Designing an antibody Fv against Acinetobacter PrtN

How does one binder satisfy a surface that is both oily and charged? This site on the pyocin activator protein PrtN from Acinetobacter sets leucines, prolines and aromatic rings between a basic patch and a polar stretch of helix. An antibody must cover the nonpolar atoms while finding partners for the charges it buries.

Every structure and outcome here is a computed prediction, and none is a laboratory measurement.

Target: MRAASNQNENLDTSMMLILRYKKPVVALRDIVGDYMPHLDIAVAKQRAAKCRLPFPAFKVDGNKSEYFVNLSDVALWLDSLQKESRKDWEAMNF

Starting Fv: VH: QVQLVQSGAEVKKPGASVKVSCKASGYTFTSYWYNWMRQAPGQGLEWMGWINPLFRLTKYADKFQGRVTFTLDTSISTAYMELSRLRSDDTAVYYCARYRGWTDEFFAYWGQGTLVTVSS VL: DVVMTQSPLSLPVTLGQPASISCRSSQSLVDENDNDYLHWYLQKPGQSPQLLIYKVSNRESGVPDRFSGSGSGTDFTLKISRVEAEDVGVYYCMQSLSAHDTFGQGTKLEIK

Predicted complex (target, then binder):
Amino acid sequence: MRAASNQNENLDTSMMLILRYKKPVVALRDIVGDYMPHLDIAVAKQRAAKCRLPFPAFKVDGNKSEYFVNLSDVALWLDSLQKESRKDWEAMNF
Amino acid sequence: QVQLVQSGAEVKKPGASVKVSCKASGYTFTSYWYNWMRQAPGQGLEWMGWINPLFRLTKYADKFQGRVTFTLDTSISTAYMELSRLRSDDTAVYYCARYRGWTDEFFAYWGQGTLVTVSS
Amino acid sequence: DVVMTQSPLSLPVTLGQPASISCRSSQSLVDENDNDYLHWYLQKPGQSPQLLIYKVSNRESGVPDRFSGSGSGTDFTLKISRVEAEDVGVYYCMQSLSAHDTFGQGTKLEIK
């Protein structure tokens, strides 16, 4: 299942990710390298297999293919992290 | 701070359904995964599954597949567990719990539990 | 599913004495990064379970240092160096490596 993608909005995370990666679907290893630097790709694959990544991952072709992720799903995850962080920042009042 | 508050005790007849709620507060509801456990009287803990609110993905333990449904209402930061076709051996305390985070799959926060009694 | 087996299931202990609880898994709980996915919970009488130890040996915030965890792979131990009255309850180990989380049967600790 996939979350609904955002509408045609300027500066949204999904659009910025597509501009960076030049395609809407990318290998899991690229996302791990850029956004999850403390996670070994071997462990990331294990988590993908048991549906325990923070976003859906899928294989395109056969059991031995790499895992891929939809950049709109990655964007939704990153926005969720930012929303949580902003709440924490705003809760620190003076 | 972080709290999970569950709905009150319920008494049900065999064959009925029960829906237990778990209201979250103190954090962004959609950032974490919600797990359900149960504990029959005098017995140990049993994992029933989880729901990921951001993508509405679910995982159910095999024993409960086909009888349990996890749902959400994000507008009120509440997760639900519905168990159908109740039997007397479904009498238990049902707990919701949250993982610490997606990399830390252990239950750092627990609801207070909801007793569901199934009797004729 | 991964089967978790605790021993003993009943543990009467004299106040102030050490206690030890064993947990064994039917499969190794180690990943390729040498992380162990074994956690311990305490359920005090009339309460919800509470996290005690995570990833084998890490104490949760607020847990006294008389609690320690050890082990790797398939064999794990929770130790209490000096049992206090507040330690009474049921102790559970849990694995989170597989797609389905599973608990041990529980070990009931009592003061005798």
């Amino acid at each position: 299942m996939r979350a609904a993608s955002n509408q045609n909005e300027n500066l949204d995370t999904s659009m910025m990710l597509i501009l960076r990666y030049k395609k809407p679907v990318v290998a899991l290893r690229d996302i791990v390298g850029d956004y999850m630097p403390h996670l070994d790709i071997a462990v990331a694959k294990q988590r993908a297999a048991k549906c325990r990544l923070p976003f859906p991952a899928f294989k395109v072709d056969g059991n031995k293919s790499e895992y891929f992720v939809n950049l709109s799903d990655v964007a939704l995850w990153l926005d969720s992290l930012q929303k949580e962080s902003r709440k924490d920042w705003e809760a620190m009042n003076f | 701070q972080v709290q999970l508050v569950q709905s009150g005790a319920e008494v049900k007849k065999p064959g009925a359904s029960v829906k237990v709620s778990c209201k979250a507060s103190g954090y962004t509801f959609t950032s974490y995964w919600y797990n359900w456990m149960r504990q029959a009287p005098g017995q140990g803990l049993e994992w029933m599954g989880w729901i990921n609110p951001l993508f509405r993905l679910t995982k159910y333990a095999d024993k409960f597949q086909g009888r349990v449904t996890f749902t959400l209402d994000t507008s009120i930061s509440t997760a639900y567990m519905e168990l159908s076709r109740l039997r007397s051996d479904d009498t238990a305390v049902y707990y919701c719990a949250r993982y610490r985070g997606w990399t830390d799959e252990f239950f750092a926060y627990w609801g207070q539990g909801t007793l569901v009694t199934v009797s004729s | 599913d991964v089967v978790m087996t605790q021993s003993p299931l009943s543990l009467p202990v004299t106040l102030g004495q050490p206690a030890s609880i064993s947990c064994r898994s039917s499969q190794s709980l180690v990943d390729e990064n040498d992380n162990d996915y074994l956690h311990w919970y305490l359920q005090k009488p009339g309460q919800s379970p509470q996290l005690l130890i995570y990833k084998v040996s890490n104490r949760e915030s607020g847990v006294p240092d008389r609690f320690s965890g050890s082990g790797s792979g398939t064999d794990f131990t929770l130790k209490i160096s000096r049992v206090e009255a507040e330690d009474v309850g049921v102790y559970y180990c849990m694995q989170s490596l597989s797609a389905h989380d599973t608990f041990g049967q529980g070990t009931k600790l009592e003061i005798k």

Numbering runs sequentially along each chain. Binder residues carry VH or VL, and residues without a chain label belong to PrtN. The starting Fv serves as the current lead until a mutant improves on it.

1. Q: What happens when VH F55R in CDR-H2 and VL S98K in CDR-L3 add two positive charges? A: Predicted binding is far weaker. In the current lead, VH Phe55 lies against the target's Phe55, Pro56, Asp73 and Leu76, while the VL Ser98 backbone hydrogen-bonds to Arg52. The mutant cannot be placed reliably. A charge in a mostly nonpolar patch, or a lysine near Arg52, could each be responsible.

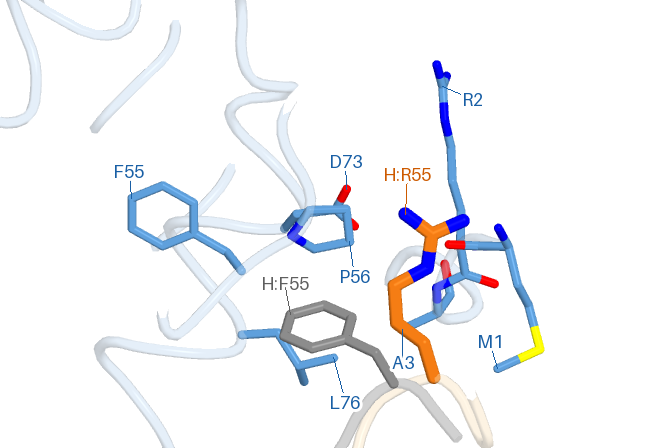
VH F55R is overlaid on the earlier pose near target Phe55, Pro56, Asp73 and Leu76, with the old side chain gray, the new one orange and the target's residues blue. Throughout, dashed lines are the polar contacts of just the one model drawn; the description keeps to bonds found in a majority of the models.

2. Q: How does VH F55L fare together with VH E105T in CDR-H3? A: This mutant is a much poorer predicted binder, with no dependable docking geometry. Leucine stays nonpolar but lacks the ring's broad face, and threonine cannot reproduce the salt bridge from VH Glu105 to Arg47. Either loss may matter.

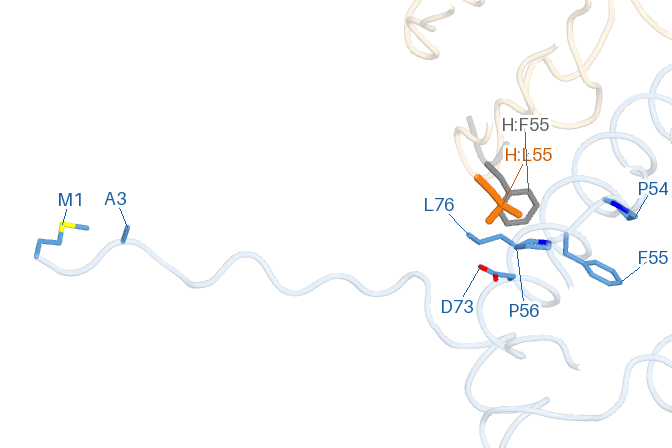
VH F55L is shown with target Phe55, Pro56, Asp73 and Leu76.

3. Q: What follows from VH L57I in CDR-H2 and VL E32A in CDR-L1? A: The modelled interaction gets stronger, and both edits are carried forward. VH Leu57 only grazes Pro56, whereas isoleucine, branched nearer the backbone, rests against it. VL Ala32 keeps the contact with Ala42 and adds a backbone hydrogen bond to Gln46. Nearby, VL Tyr37 gains a hydrogen bond to Arg47 as VL Asn33 loses one to Asp40. A closer fit in either loop could explain the gain.

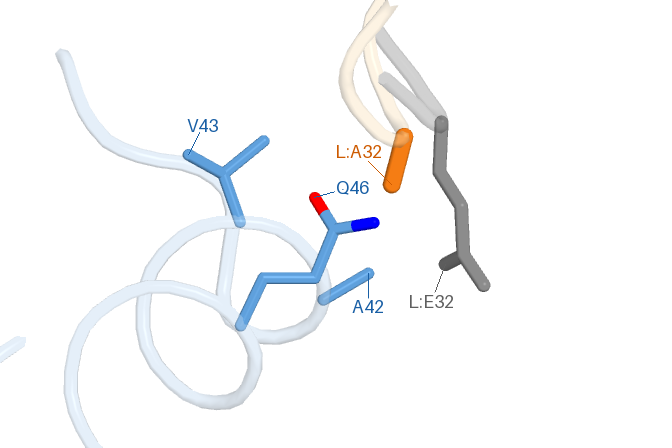
VL E32A is shown with target Ala42, Val43 and Gln46.

4. Q: What if CDR-L3 grows bulkier through VL S96Q and VL L97W? A: The pair is predicted to impair binding. The tryptophan keeps the backbone hydrogen bond to Lys50 and adds packing on Gln46 and Lys50, while the glutamine, like the serine, hardly reaches Arg52. However, VH Trp33 leaves Leu53, and VH Leu54 leaves Trp77 and Ser80, suggesting that local gains cost fit elsewhere.

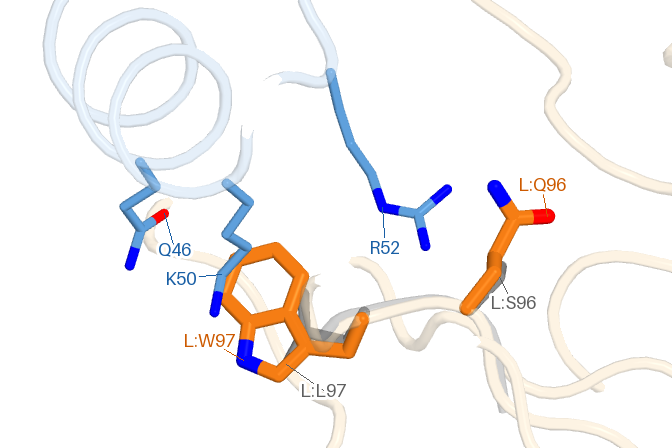
VL L97W and VL S96Q are shown with target Gln46, Lys50 and Arg52.

5. Q: How does CDR-H1 respond to VH T28I and VH S31K? A: Predicted binding is weaker. VH Thr28 hydrogen-bonds to Glu84 through both side chain and backbone, and VH Ser31 bonds to Ser80. Isoleucine merely leans on Glu84 and Lys87, and lysine trades the Ser80 bond for a salt bridge to Glu84. An ion pair apparently does not repay these lost hydrogen bonds.

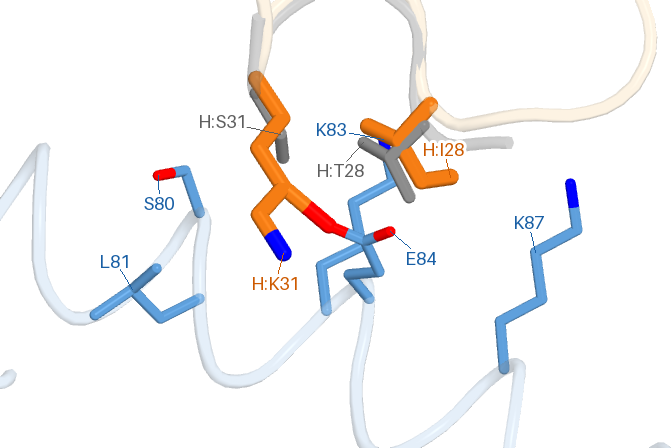
VH T28I and VH S31K are shown with target Ser80, Lys83, Glu84 and Lys87.

6. Q: What about VH S31N with VH Y99W in CDR-H3? A: Predicted binding is about the same, so the current lead stays. Asparagine hydrogen-bonds to both Ser80 and Glu84, while tryptophan replaces the tyrosine's hydrogen bond to Arg52 with packing. The bonds from VL Tyr37 to Arg47 and VL Ser98 to Arg52 disappear, so gains and losses may cancel.

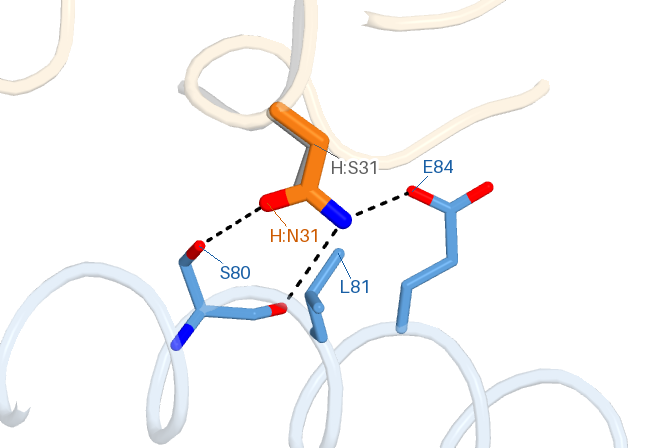
VH S31N is shown with target Ser80, Leu81 and Glu84.

7. Q: What comes of exchanging two rings, with VH W33L in CDR-H1 and VH Y99Q? A: The modelled interaction gets much weaker. VH Trp33 lies against Arg52 and Leu53, and VH Tyr99 hydrogen-bonds to Arg52. Neither replacement holds a lasting contact, probably because both are too short to reach.

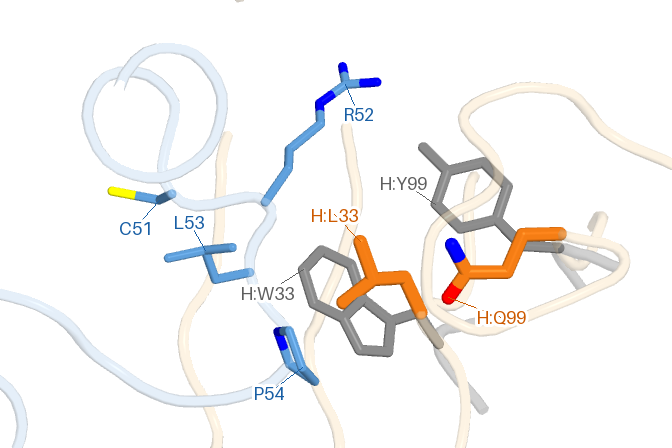
VH W33L and VH Y99Q are shown with target Cys51, Arg52, Leu53 and Pro54.

8. Q: What if two CDR-H2 neighbours swap side chains, through VH L54F and VH F55L? A: The swap is predicted to impair binding severely. In the current lead, VH Leu54 covers Leu76, Trp77 and Ser80, next to the patch under VH Phe55. The mutant has no trustworthy bound arrangement. Since composition is unchanged, the placement of each shape seems to matter more than total hydrophobicity.

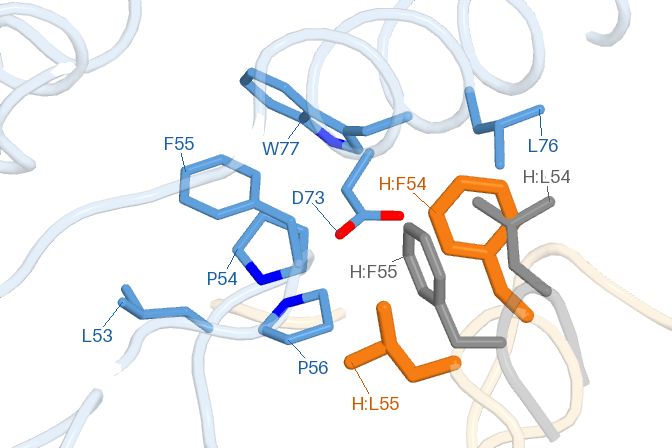
VH L54F and VH F55L are shown with target Phe55, Pro56, Leu76 and Trp77.

9. Q: What do VH Y27H in CDR-H1 and VH G101N in CDR-H3 do? A: This mutant is a better predicted binder and becomes the current lead. Histidine, like tyrosine, only brushes Glu84 and Lys87, and VH residue 101 has no persistent target contact before or after. VH Leu54 even loses its packing on Trp77 and Ser80. The contacts do not explain this gain.

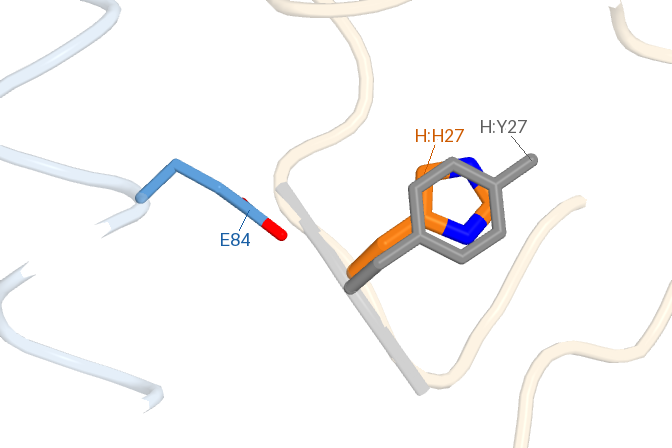
VH Y27H is shown with target Glu84.

10. Q: How do VH Y32I in CDR-H1 and VL D31N in CDR-L1 compare? A: Predicted binding is weaker. VH Tyr32 both packs against Glu84 and hydrogen-bonds to it, but isoleucine does neither, and the VH Thr28 backbone also releases Glu84. VL residue 31 gives up its charge and shifts from Val43 to Gln46. Either edge of the interface could account for the decline.

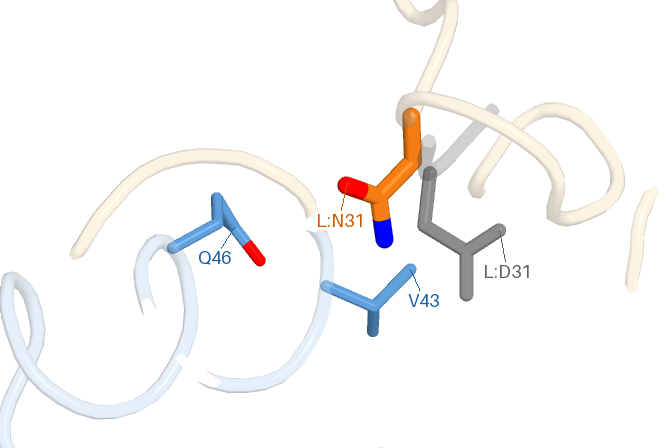
VL D31N is shown with target Val43 and Gln46.

11. Q: What is the effect of VH W33Y with VL D101E in CDR-L3? A: The result is a far poorer predicted binder. Tyrosine hydrogen-bonds to the backbones of Cys51 and Leu53 in place of tryptophan's packing on Arg52 and Leu53. The longer glutamate retains the salt bridge to Arg52, though VL Ala99 comes off Lys50. Lost packing plausibly outweighs the new polar bonds.

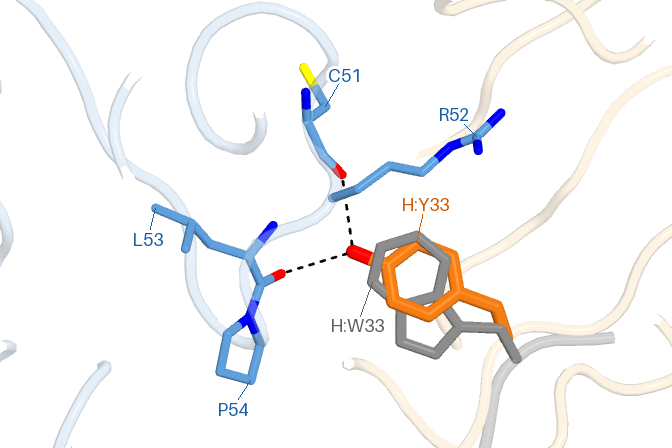
VH W33Y is shown with target Cys51, Arg52, Leu53 and Pro54.

12. Q: Where do two serines, VH T30S in CDR-H1 and VL D31S, take the design? A: The modelled interaction gets weaker. VH residue 30 has no stable target contact in either form. VL Ser31 exchanges packing on Val43 for a hydrogen bond to Gln46, while VL Ala32 loses Ala42 and Gln46, and VL Tyr37 loses Arg47. The aspartate may help position CDR-L1.

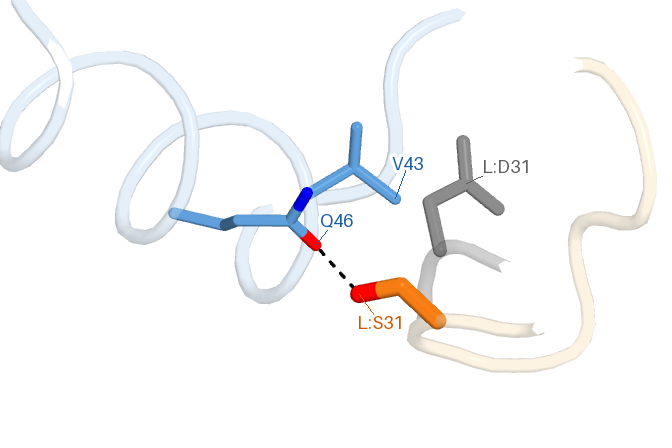
VL D31S is shown with target Val43 and Gln46.

13. Q: And VH W33F combined with VL Y37Q in CDR-L1? A: These edits are predicted to impair binding. Phenylalanine still meets Arg52 but misses Leu53, and glutamine drops the tyrosine's hydrogen bond to Arg47. New packing elsewhere, including on Trp77, seems insufficient to compensate.

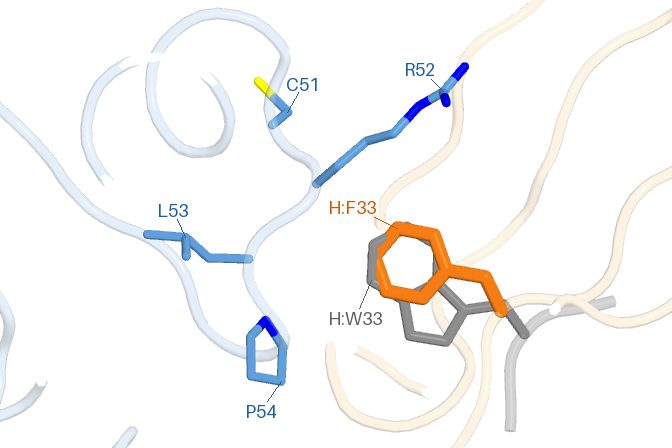
VH W33F is shown with target Cys51, Arg52, Leu53 and Pro54.

14. Q: What if VH W33F is paired with VL S98A instead? A: This mutant is a poorer predicted binder than the current lead. Alanine preserves the backbone hydrogen bond to Arg52, but phenylalanine only skims Cys51 and Leu53. A single ring may be too small to span Arg52 and Leu53 as tryptophan does, although the edit is never tested alone.

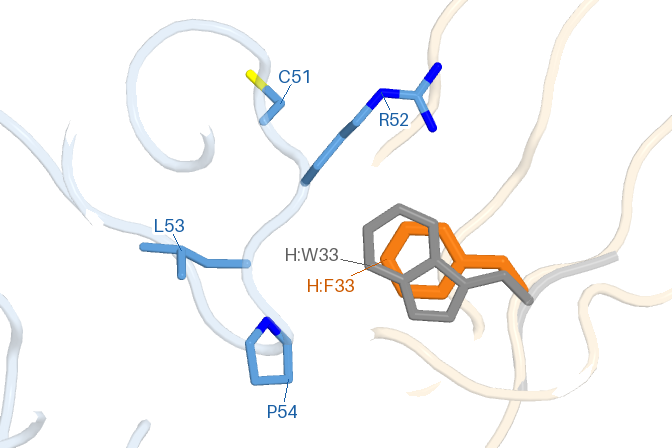
This mutant's VH W33F is shown with target Cys51, Arg52, Leu53 and Pro54.

15. Q: How do VH S31T and VL S98G fare? A: Predicted binding is essentially unchanged, and neither edit is kept. Threonine retains the hydrogen bond to the Ser80 backbone, though not serine's other bond to that residue. Glycine still bonds to Arg52 through its backbone, which needs no side chain, while neighbouring VL Ala99 loses its own bond there.

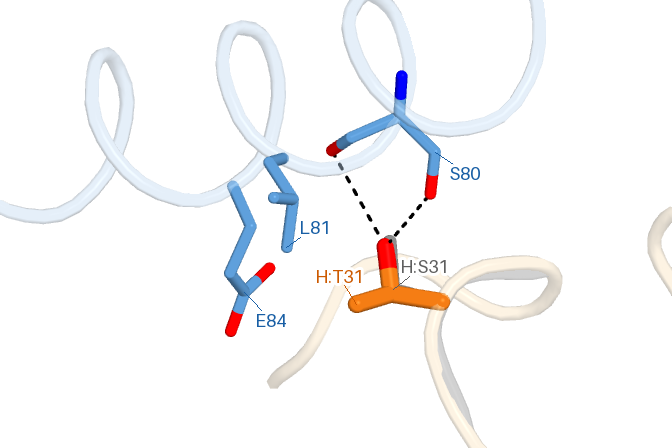
VH S31T is shown with target Ser80, Leu81 and Glu84.

16. Q: What happens when VL S98G accompanies VH N52P in CDR-H2? A: Predicted binding is far weaker. VH Asn52 makes only glancing contact with Pro54, and proline makes no steady contact. Glycine keeps its bond to Arg52, but VL Ala99 loses both Lys50 and Arg52. Since the previous mutant tolerates this glycine, proline's rigid backbone may be disturbing CDR-H2, though the contacts do not show it.

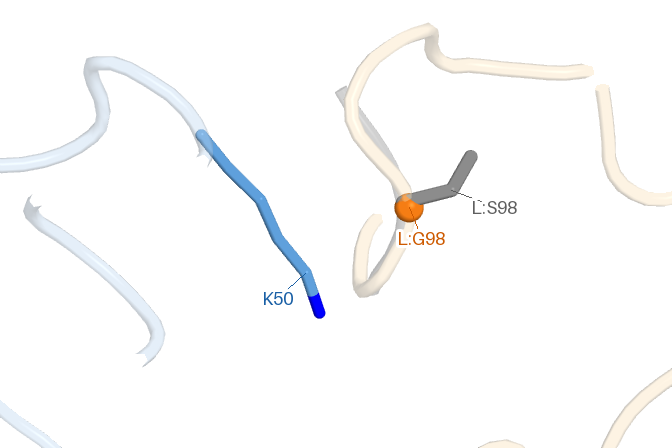
VL S98G is shown with target Lys50.

The best design overall is mutant 9, carrying VH Y27H, VH L57I, VH G101N and VL E32A. It is a far better predicted binder than the start, and its interface is modelled with moderate confidence.

Final Fv: VH: QVQLVQSGAEVKKPGASVKVSCKASGHTFTSYWYNWMRQAPGQGLEWMGWINPLFRITKYADKFQGRVTFTLDTSISTAYMELSRLRSDDTAVYYCARYRNWTDEFFAYWGQGTLVTVSS VL: DVVMTQSPLSLPVTLGQPASISCRSSQSLVDANDNDYLHWYLQKPGQSPQLLIYKVSNRESGVPDRFSGSGSGTDFTLKISRVEAEDVGVYYCMQSLSAHDTFGQGTKLEIK

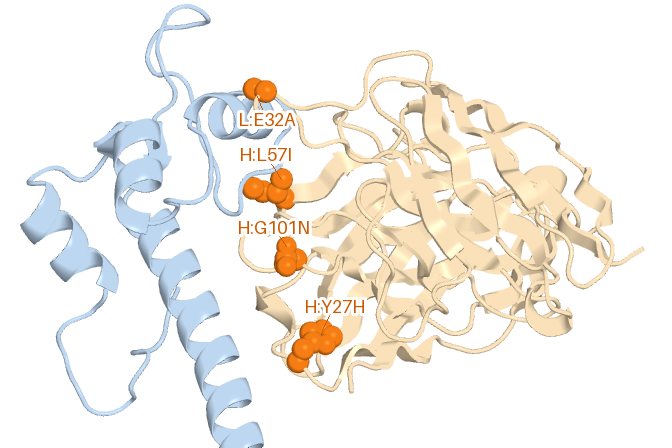
The final complex is shown with the target pale blue, the binder pale orange and the side chains that differ from the start as orange spheres.

What, then, does PrtN want from a binder? Because the edits come in pairs, single-position preferences are inferences. The predictions favor large aromatics at the centre: VH Trp33 across Arg52 and Leu53, and VH Phe55 on the patch around Pro56 and Leu76, flanked by VH Leu54 and VH Ile57. VH Trp102, never varied, covers Met36, Leu39, Leu53 and Pro54.

Around this core, the favored design meets Arg47 and Arg52 with the acids VH Glu105 and VL Asp101, plus hydrogen bonds from VH Tyr99, VL Tyr37 and the CDR-L3 backbone. Ser80 and Glu84 suit hydrogen-bonding side chains at VH positions 28, 31 and 32, while CDR-L1 fares best with VL Asp31 and VL Ala32.

The predictions disfavor replacing VH Trp33 or VH Phe55, adding bulk to CDR-L3 and placing proline at VH position 52. They also caution against chasing a new contact at the expense of those already in place.